# Shaping a minibinder for a killing trait domain protein

The target is a killing trait domain-containing protein from Pseudomonadota; the sequence used here may represent just one domain.

Target sequence: MADNTNTNAAIADMKREIAELSGLSLATGVILTQLLQKIASREMNPQASATTIVNNARAAIESFTSKAGSDPVMKARALDAVKQYEDQIRSVLRD

The site is largely helical. It includes a nonpolar stretch running from M14 through I18, L21 and L32 to I39, and further surfaces around A57, F64 and Y85. Charged residues such as E17, K38, R42 and R77 lie among them.

Our binder has 88 residues and three helices.

Starting binder: SEEEIEELEEEAEEIIERLVRDLFLLAAIYRSSNLSEEERRIYSLVSSSTASELGRILKLLARLRGESPEEAIEEFFEIFEFFEDLID

Computed backbone of the complex, before any changes:
């Protein structure tokens, strides 16, 4: 087990930090969704308003991912996340 | 173990996906809406939190991959500069 004492401590530290960031990012995402709901719900057609915002985000990600030197794996995954989010926000606005 | 590192990398990548999605949703909100005073406060909180979390998780992914922190810093600024260009 090469270099395992320092490696195991480093892994434990990273595991703890990932758990913290997982919770923080979920909380941040909830607040973002509440903001989007608030903005969309004041429009005459909340579903159309939310769809427009999500489509604009998708277009921005697509523009970003077309640039040279970018990390394509992270950007491709972000596009998949936007597609999944559209379904979630539609559900939230319906009820 | 190597399996633990791979699992942590996948978790980190999932967090990054959420944060990048959220950052570009924030840009879309800013560009397409007139925000009230209360909404601007919420926007500021969420955008600063998202940026902080993204920087931290990118550095952590670099550590997991055995990469330099400079690579994570460059990637963070690449994303954030694009975000700032979107919102003027």
């Amino acid at each position: 087990m090469a270099d395992n004492t320092n490696t195991n401590a480093a892994i434990a530290d990273m595991k703890r930090e990932i758990a913290e960031l997982s919770g923080l990012s979920l909380a941040t995402g909830v607040i973002l969704t509440q903001l989007l709901q608030k903005i969309a719900s004041r429009e005459m057609n909340p579903q159309a308003s939310a769809t427009t915002i999500v489509n604009n985000a998708r277009a921005a990600i697509e523009s970003f991912t077309s640039k040279a030197g970018s990390d394509p794996v992270m950007k491709a995954r972000a596009l998949d996340a936007v597609k999944q989010y559209e379904d979630q926000i539609r559900s939230v606005l319906r009820d | 173990s190597e399996e633990e590192i791979e699992e942590l990398e996948e978790e980190a990548e999932e967090i990054i996906e959420r944060l990048v999605r959220d950052l570009f949703l924030l840009a879309a909100i800013y560009r397409s809406s007139n925000l009230s005073e209360e909404e601007r406060r919420i926007y500021s909180l969420v955008s600063s939190s998202t940026a902080s979390e993204l920087g931290r998780i990118l550095k952590l992914l670099a550590r997991l991959r055995g990469e330099s922190p400079e690579e994570a810093i460059e990637e963070f600024f690449e994303i954030f500069e694009f975000f700032e260009d979107l919102i003027d």

All structures and binding outcomes here come from computation, not measurement. Swaps always refer to the binder, and each design is compared with the incumbent, the best design so far.

## 1. L58Y and F82L

With L58Y and F82L, the complex is predicted to form less readily. In helix 3, binder F82 lies against target S63, F64 and K67, whereas leucine keeps only F64. Y58, in helix 2, merely grazes target M74. Lost aromatic coverage is a plausible cost, though the swaps are not separated.

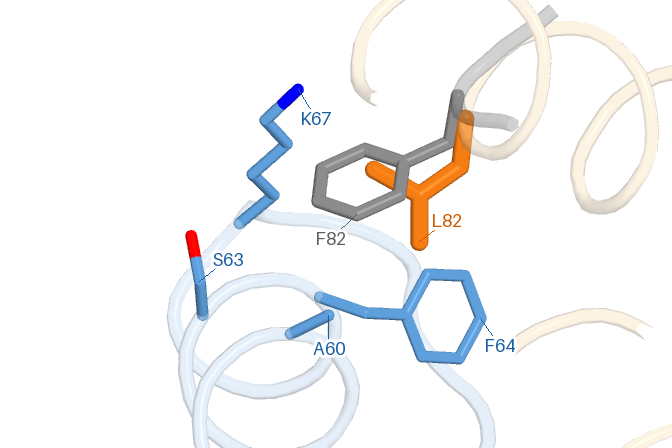
F82L beside target A60, S63, F64 and K67, with the old side chain gray, the new one orange and target residues blue. The close-ups each come from a single predicted structure, whose polar contacts are dashed; the text counts only contacts that most of the models share.

## 2. R21A and I57A

Provided R21A and I57A are present, the binder's predicted hold tightens. In helix 1, binder R21 presses against target A81, V82 and Y85; alanine only skims that area. Trimming I57 in helix 2 gives up most contact with target L21. Meanwhile, binder D22 gains a hydrogen bond to target Y85. Removing a long, charged side chain from mostly nonpolar surroundings may let the helices settle together. Both swaps are carried forward.

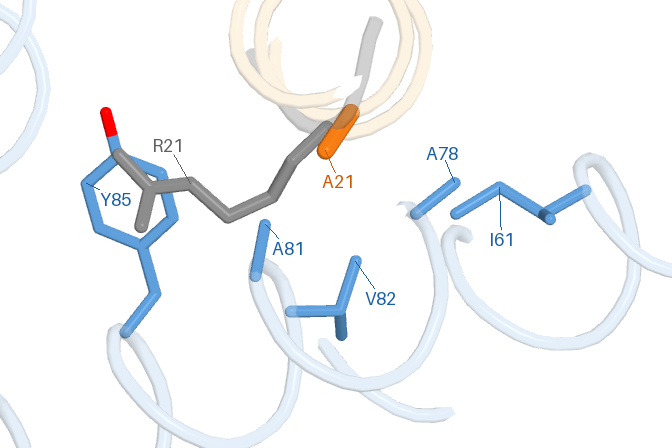
R21A with target I61, A78, A81, V82 and Y85.

## 3. E11M and A12V

On this prediction, E11M and A12V make binding no different. Methionine meets target I18 as glutamate did, and valine firms up alanine's faint contact with the same residue. More nonpolar surface on this part of helix 1 brings no evident return, and the incumbent stays.

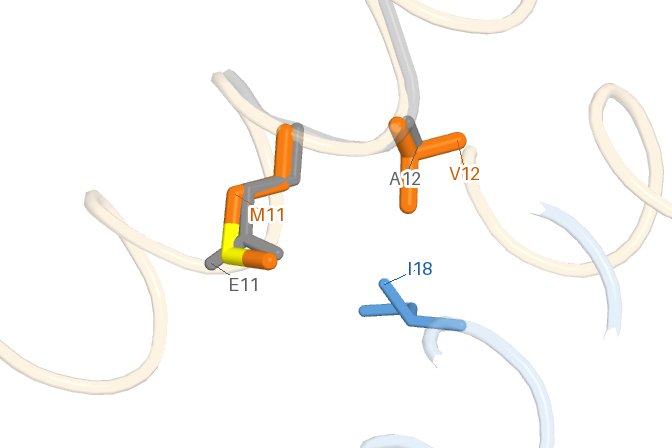
E11M and A12V beside target I18.

## 4. E11A and I42R

Swap in E11A and I42R, and the binder is expected to bind much like the incumbent. Alanine still reaches target I18, so position 11 appears undemanding. In helix 2, arginine replaces isoleucine's contact with target L35 with a light brush against Q34 and L35, at no apparent net cost.

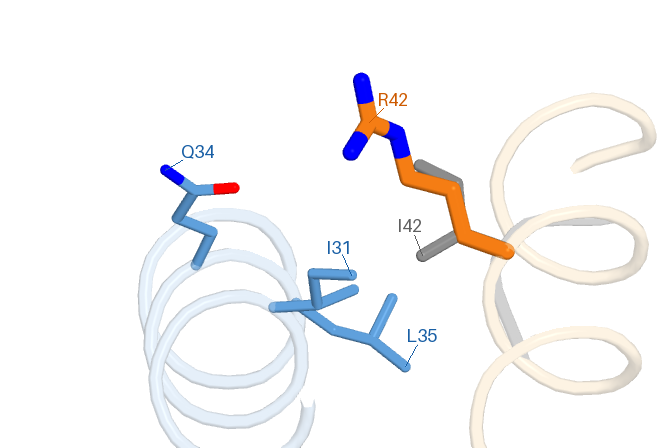
I42R near target I31, Q34 and L35.

## 5. E10D and L86Y

Modelling E10D and L86Y suggests essentially unchanged binding. The shorter aspartate loses the salt bridge from binder E10 to target R77. In helix 3, tyrosine retains leucine's contact with target A60 and adds a hydrogen bond to the target backbone at N56. These effects may cancel, or both may be small.

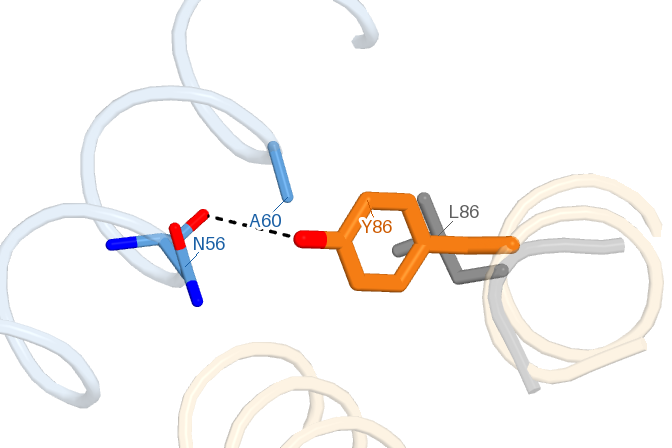
L86Y beside target N56 and A60.

## 6. L25V and S49D

With L25V and S49D, the modelled complex forms less readily. Binder L25, in helix 1, nestles among target L32, V54, A57 and Y85, but valine reaches only L32. Position 49 has little contact with target T28 before or after. An underfilled hydrophobic pocket is the likeliest explanation, although the new charge could contribute.

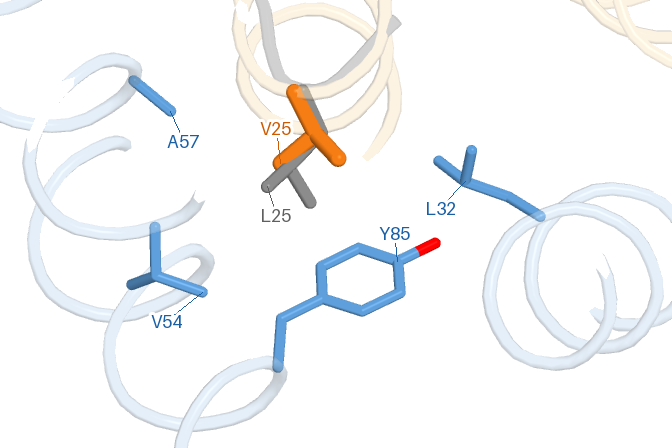
L25V among target L32, V54, A57 and Y85.

## 7. L26F and A28I

Provided L26F and A28I are present, the hold is expected to loosen. In helix 1, phenylalanine adds target T28 to leucine's contact with L32, while isoleucine meets the same target I53, N56 and A57 as alanine. Binder L25, however, loses target V54. The added bulk may wedge the helices apart.

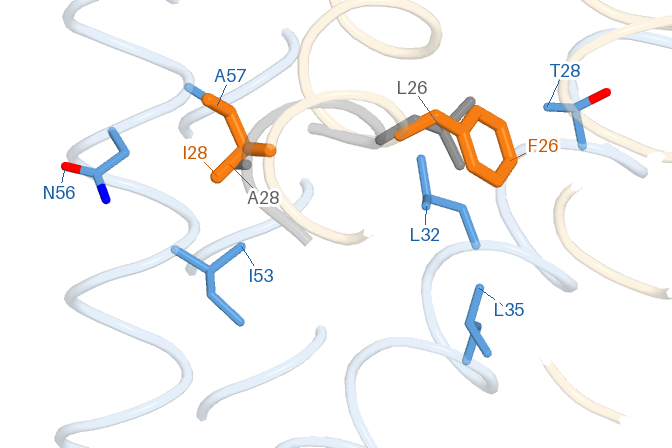
L26F and A28I with target T28, L32, L35, I53, N56 and A57.

## 8. L64Q and I79S

On this prediction, L64Q and I79S leave binding about the same. Glutamine in helix 2 preserves leucine's contact with target M14, while serine in helix 3 gives up most of isoleucine's contact with target F64. Both positions seem to tolerate polar side chains.

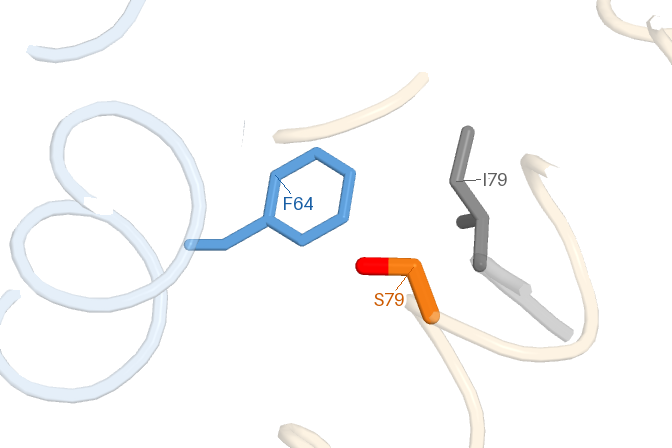
I79S near target F64, with the old binder laid onto the new pose.

## 9. R18E and A28I

Swap in R18E and A28I, and the result is a weaker predicted binder. Binder R18 rests against and hydrogen-bonds to target Y85; glutamate loses this and only grazes target S25 and A81. I28 keeps alanine's partners, but binder L25 again loses target V54. Two setbacks sharing A28I suggest crowding there, without isolating it.

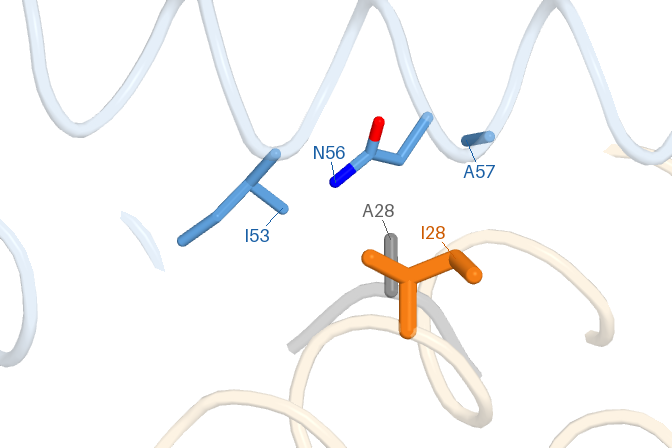
A28I against target I53, N56 and A57.

## 10. I42T and T50A

Modelling I42T and T50A suggests better binding. Both swaps shrink side chains in helix 2. Threonine 42 keeps the contact with target L35, position 50 remains at the fringe of target T28, and binder Y43 loses target L35. The contacts do not explain the gain. Both swaps join the incumbent.

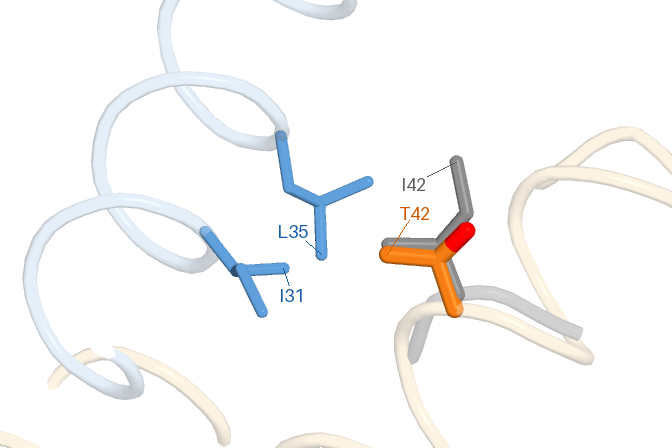
I42T beside target I31 and L35.

## 11. E17L and L25F

With E17L and L25F, the complex is computed to form less readily. In helix 1, leucine 17 keeps target M74 and R77 and adds A78, but cannot form glutamate's salt bridge to R77. Binder E10 also loses its bridge to that arginine. F25 gains target V82 while losing L32, suggesting that the ring sits differently in the pocket. Either swap could be responsible.

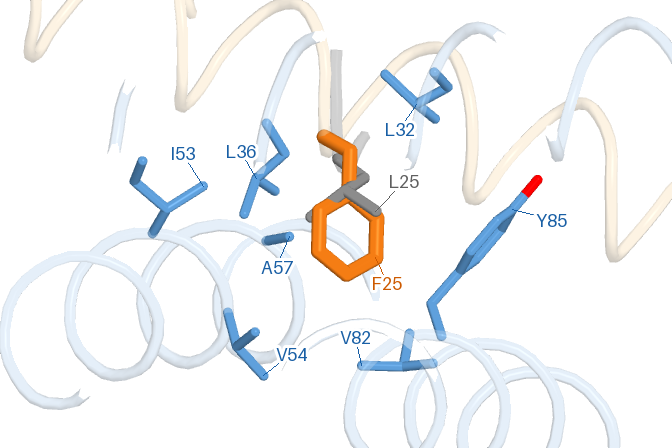
L25F among target L32, L36, I53, V54, A57, V82 and Y85.

## 12. D22A and L25I

Provided D22A and L25I are present, the predicted hold stays about level. Alanine still touches target Y85 but gives up aspartate's hydrogen bond to it and the contact with target L32. Isoleucine keeps target L32, A57 and Y85, missing only V54. The hydrogen bond appears dispensable here, and a side chain of leucine's size seems acceptable at 25.

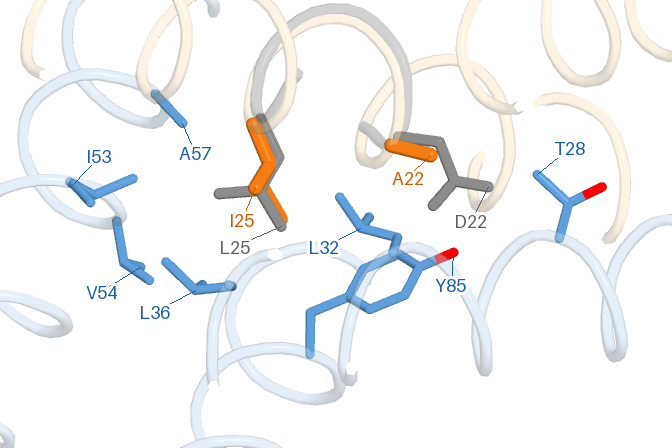
D22A and L25I with target T28, L32, L36, I53, V54, A57 and Y85.

## 13. D22P and L25I

On this prediction, D22P and L25I make binding far weaker. Proline touches target L32 and Y85, as aspartate did, without the hydrogen bond. I25 now meets target L32, L36 and Y85, losing V54 and A57. Only position 22 differs from design 12, which singles out proline. It lacks the backbone NH that a helix needs, so it probably distorts helix 1.

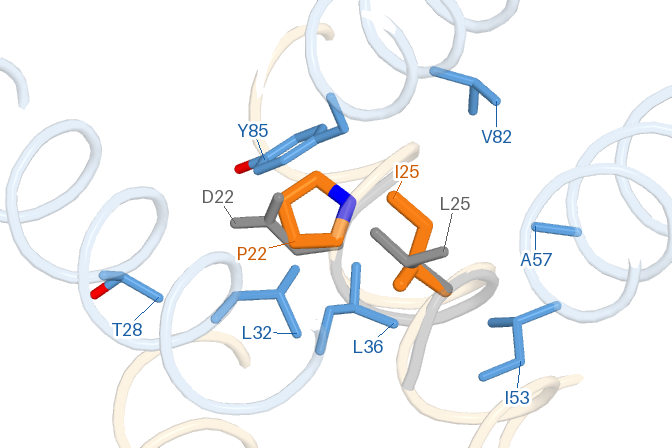
D22P and L25I with target T28, L32, L36, I53, A57, V82 and Y85.

## 14. N34K and L60A

Swap in N34K and L60A, and predicted binding roughly matches the incumbent's. Loop position 34 hydrogen-bonds to target R42 through its backbone, so the bond survives. In helix 2, binder L60 covers target M14, E17 and I18, while alanine only skims the last two. That coverage seems expendable, but the incumbent stays.

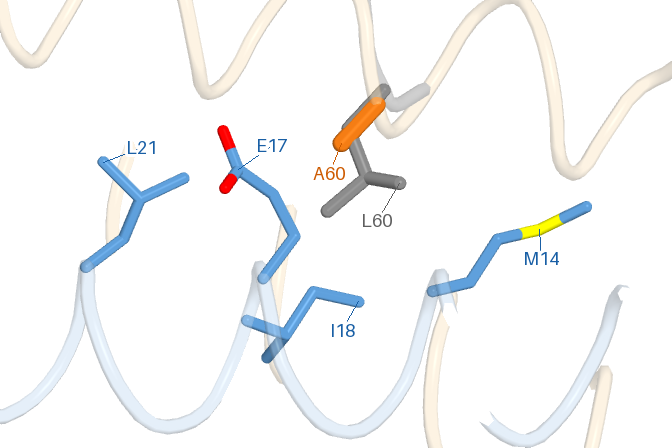
L60A near target M14, E17, I18 and L21.

## 15. E17A and L60A

Modelling E17A and L60A suggests better binding. A60 again makes only faint contact. Binder A17 surrenders the salt bridge to target R77 and the contact with M74, but lies against R77 and A78, and binder A21 now meets A78 too. Since L60A was part of a neutral pair, E17A is the likelier contributor, perhaps by allowing a closer approach. Both swaps are carried forward.

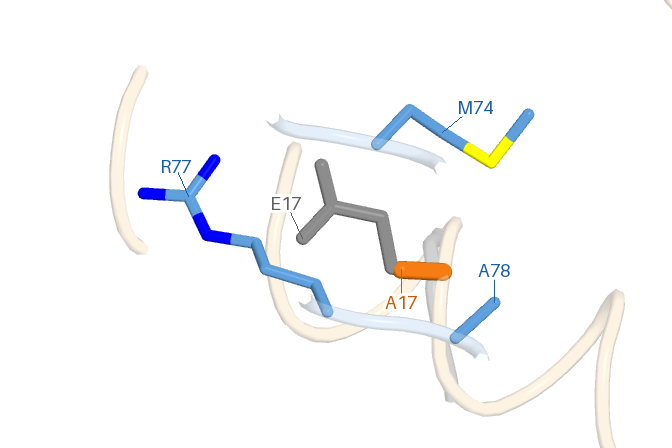
E17A beside target M74, R77 and A78.

## 16. N34H and L35F

With N34H and L35F, the modelled complex forms about as readily. Histidine retains the backbone hydrogen bond to target R42, and phenylalanine rests on target I39 as leucine did. The binder's loop seems to accept different side chains without benefiting from them.

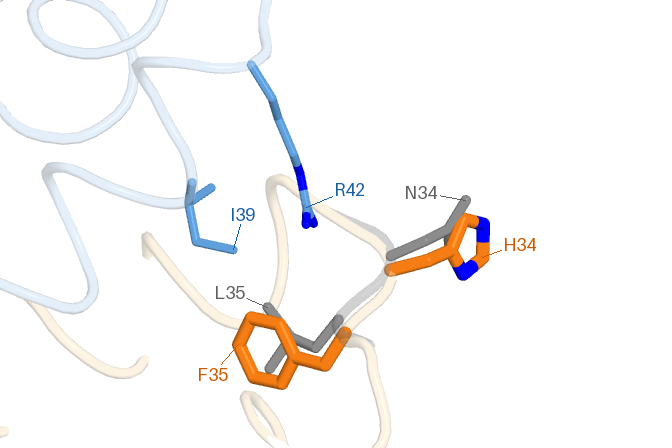
N34H and L35F beside target I39 and R42.

## 17. E38R and L64Y

Provided E38R and L64Y are present, the hold is expected to change little. In helix 2, arginine turns a salt bridge with target K38 into a meeting of like charges. Tyrosine keeps the contact with target M14 and adds hydrogen bonds to its backbone and to target E17. Gain may offset loss, or neither may matter much.

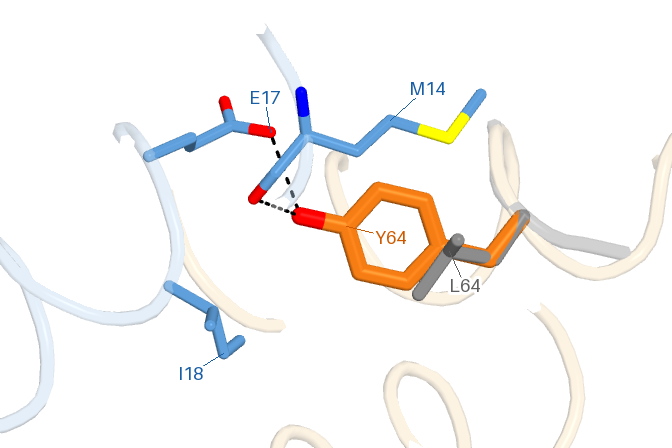
L64Y with target M14, E17 and I18.

## 18. A21F and S33D

On this prediction, A21F and S33D make binding far weaker. Binder A21 sits against target A78; phenylalanine instead reaches target I61, V82 and Y85, and binder D22 loses its close contact with Y85. In the loop, aspartate loses serine's hydrogen bond to target R42. Bulk at 21 may obstruct the fit, consistent with design 2, but the loop swap could share the blame.

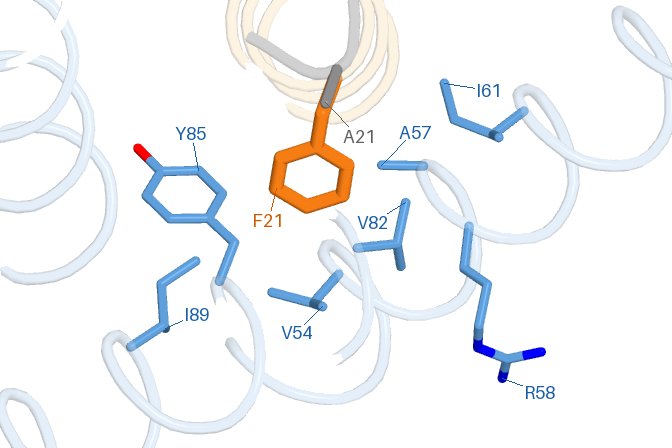
A21F among target V54, A57, R58, I61, V82, Y85 and I89.

## What the predictions favor

The best overall is design 15, carrying E17A, R21A, I42T, T50A, I57A and L60A. Its interface is modelled with confidence, and its predicted binding is far better than the starting binder's.

Final binder: SEEEIEELEEEAEEIIARLVADLFLLAAIYRSSNLSEEERRTYSLVSSSAASELGRALKALARLRGESPEEAIEEFFEIFEFFEDLID

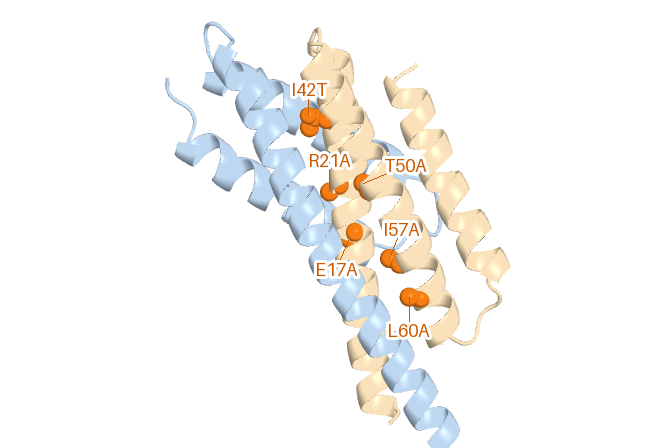
The final complex, with the target pale blue, the binder pale orange and side chains that differ from the start as orange spheres.

Every retained swap makes a side chain smaller. In helix 1, the predictions favor alanine at 17 and 21, facing target A78, and at 28, facing target I53, N56 and A57. Position 25 suits leucine, or isoleucine, in the pocket formed by target L32, V54, A57 and Y85. Helix 2 does well with threonine at 42 and alanine at 50, 57 and 60. These preferences mostly rest on paired swaps.

Binder F24 and F82 supply aromatic contact around target A60 and F64, although F24 is never varied. Binder S33 and the backbone of 34 hydrogen-bond to target R42, and binder E39 and R56 pair with opposite charges on the target. Binder positions 11, 34, 64 and 79 appear tolerant.

The predictions argue most clearly against proline at 22. They also caution against bulk at 21 or 28, valine or phenylalanine at 25, and leucine at 82. Overall, they favor a binder with an intact first helix, a well-fitted aliphatic side chain at 25, and small residues where it approaches the target's helices closely.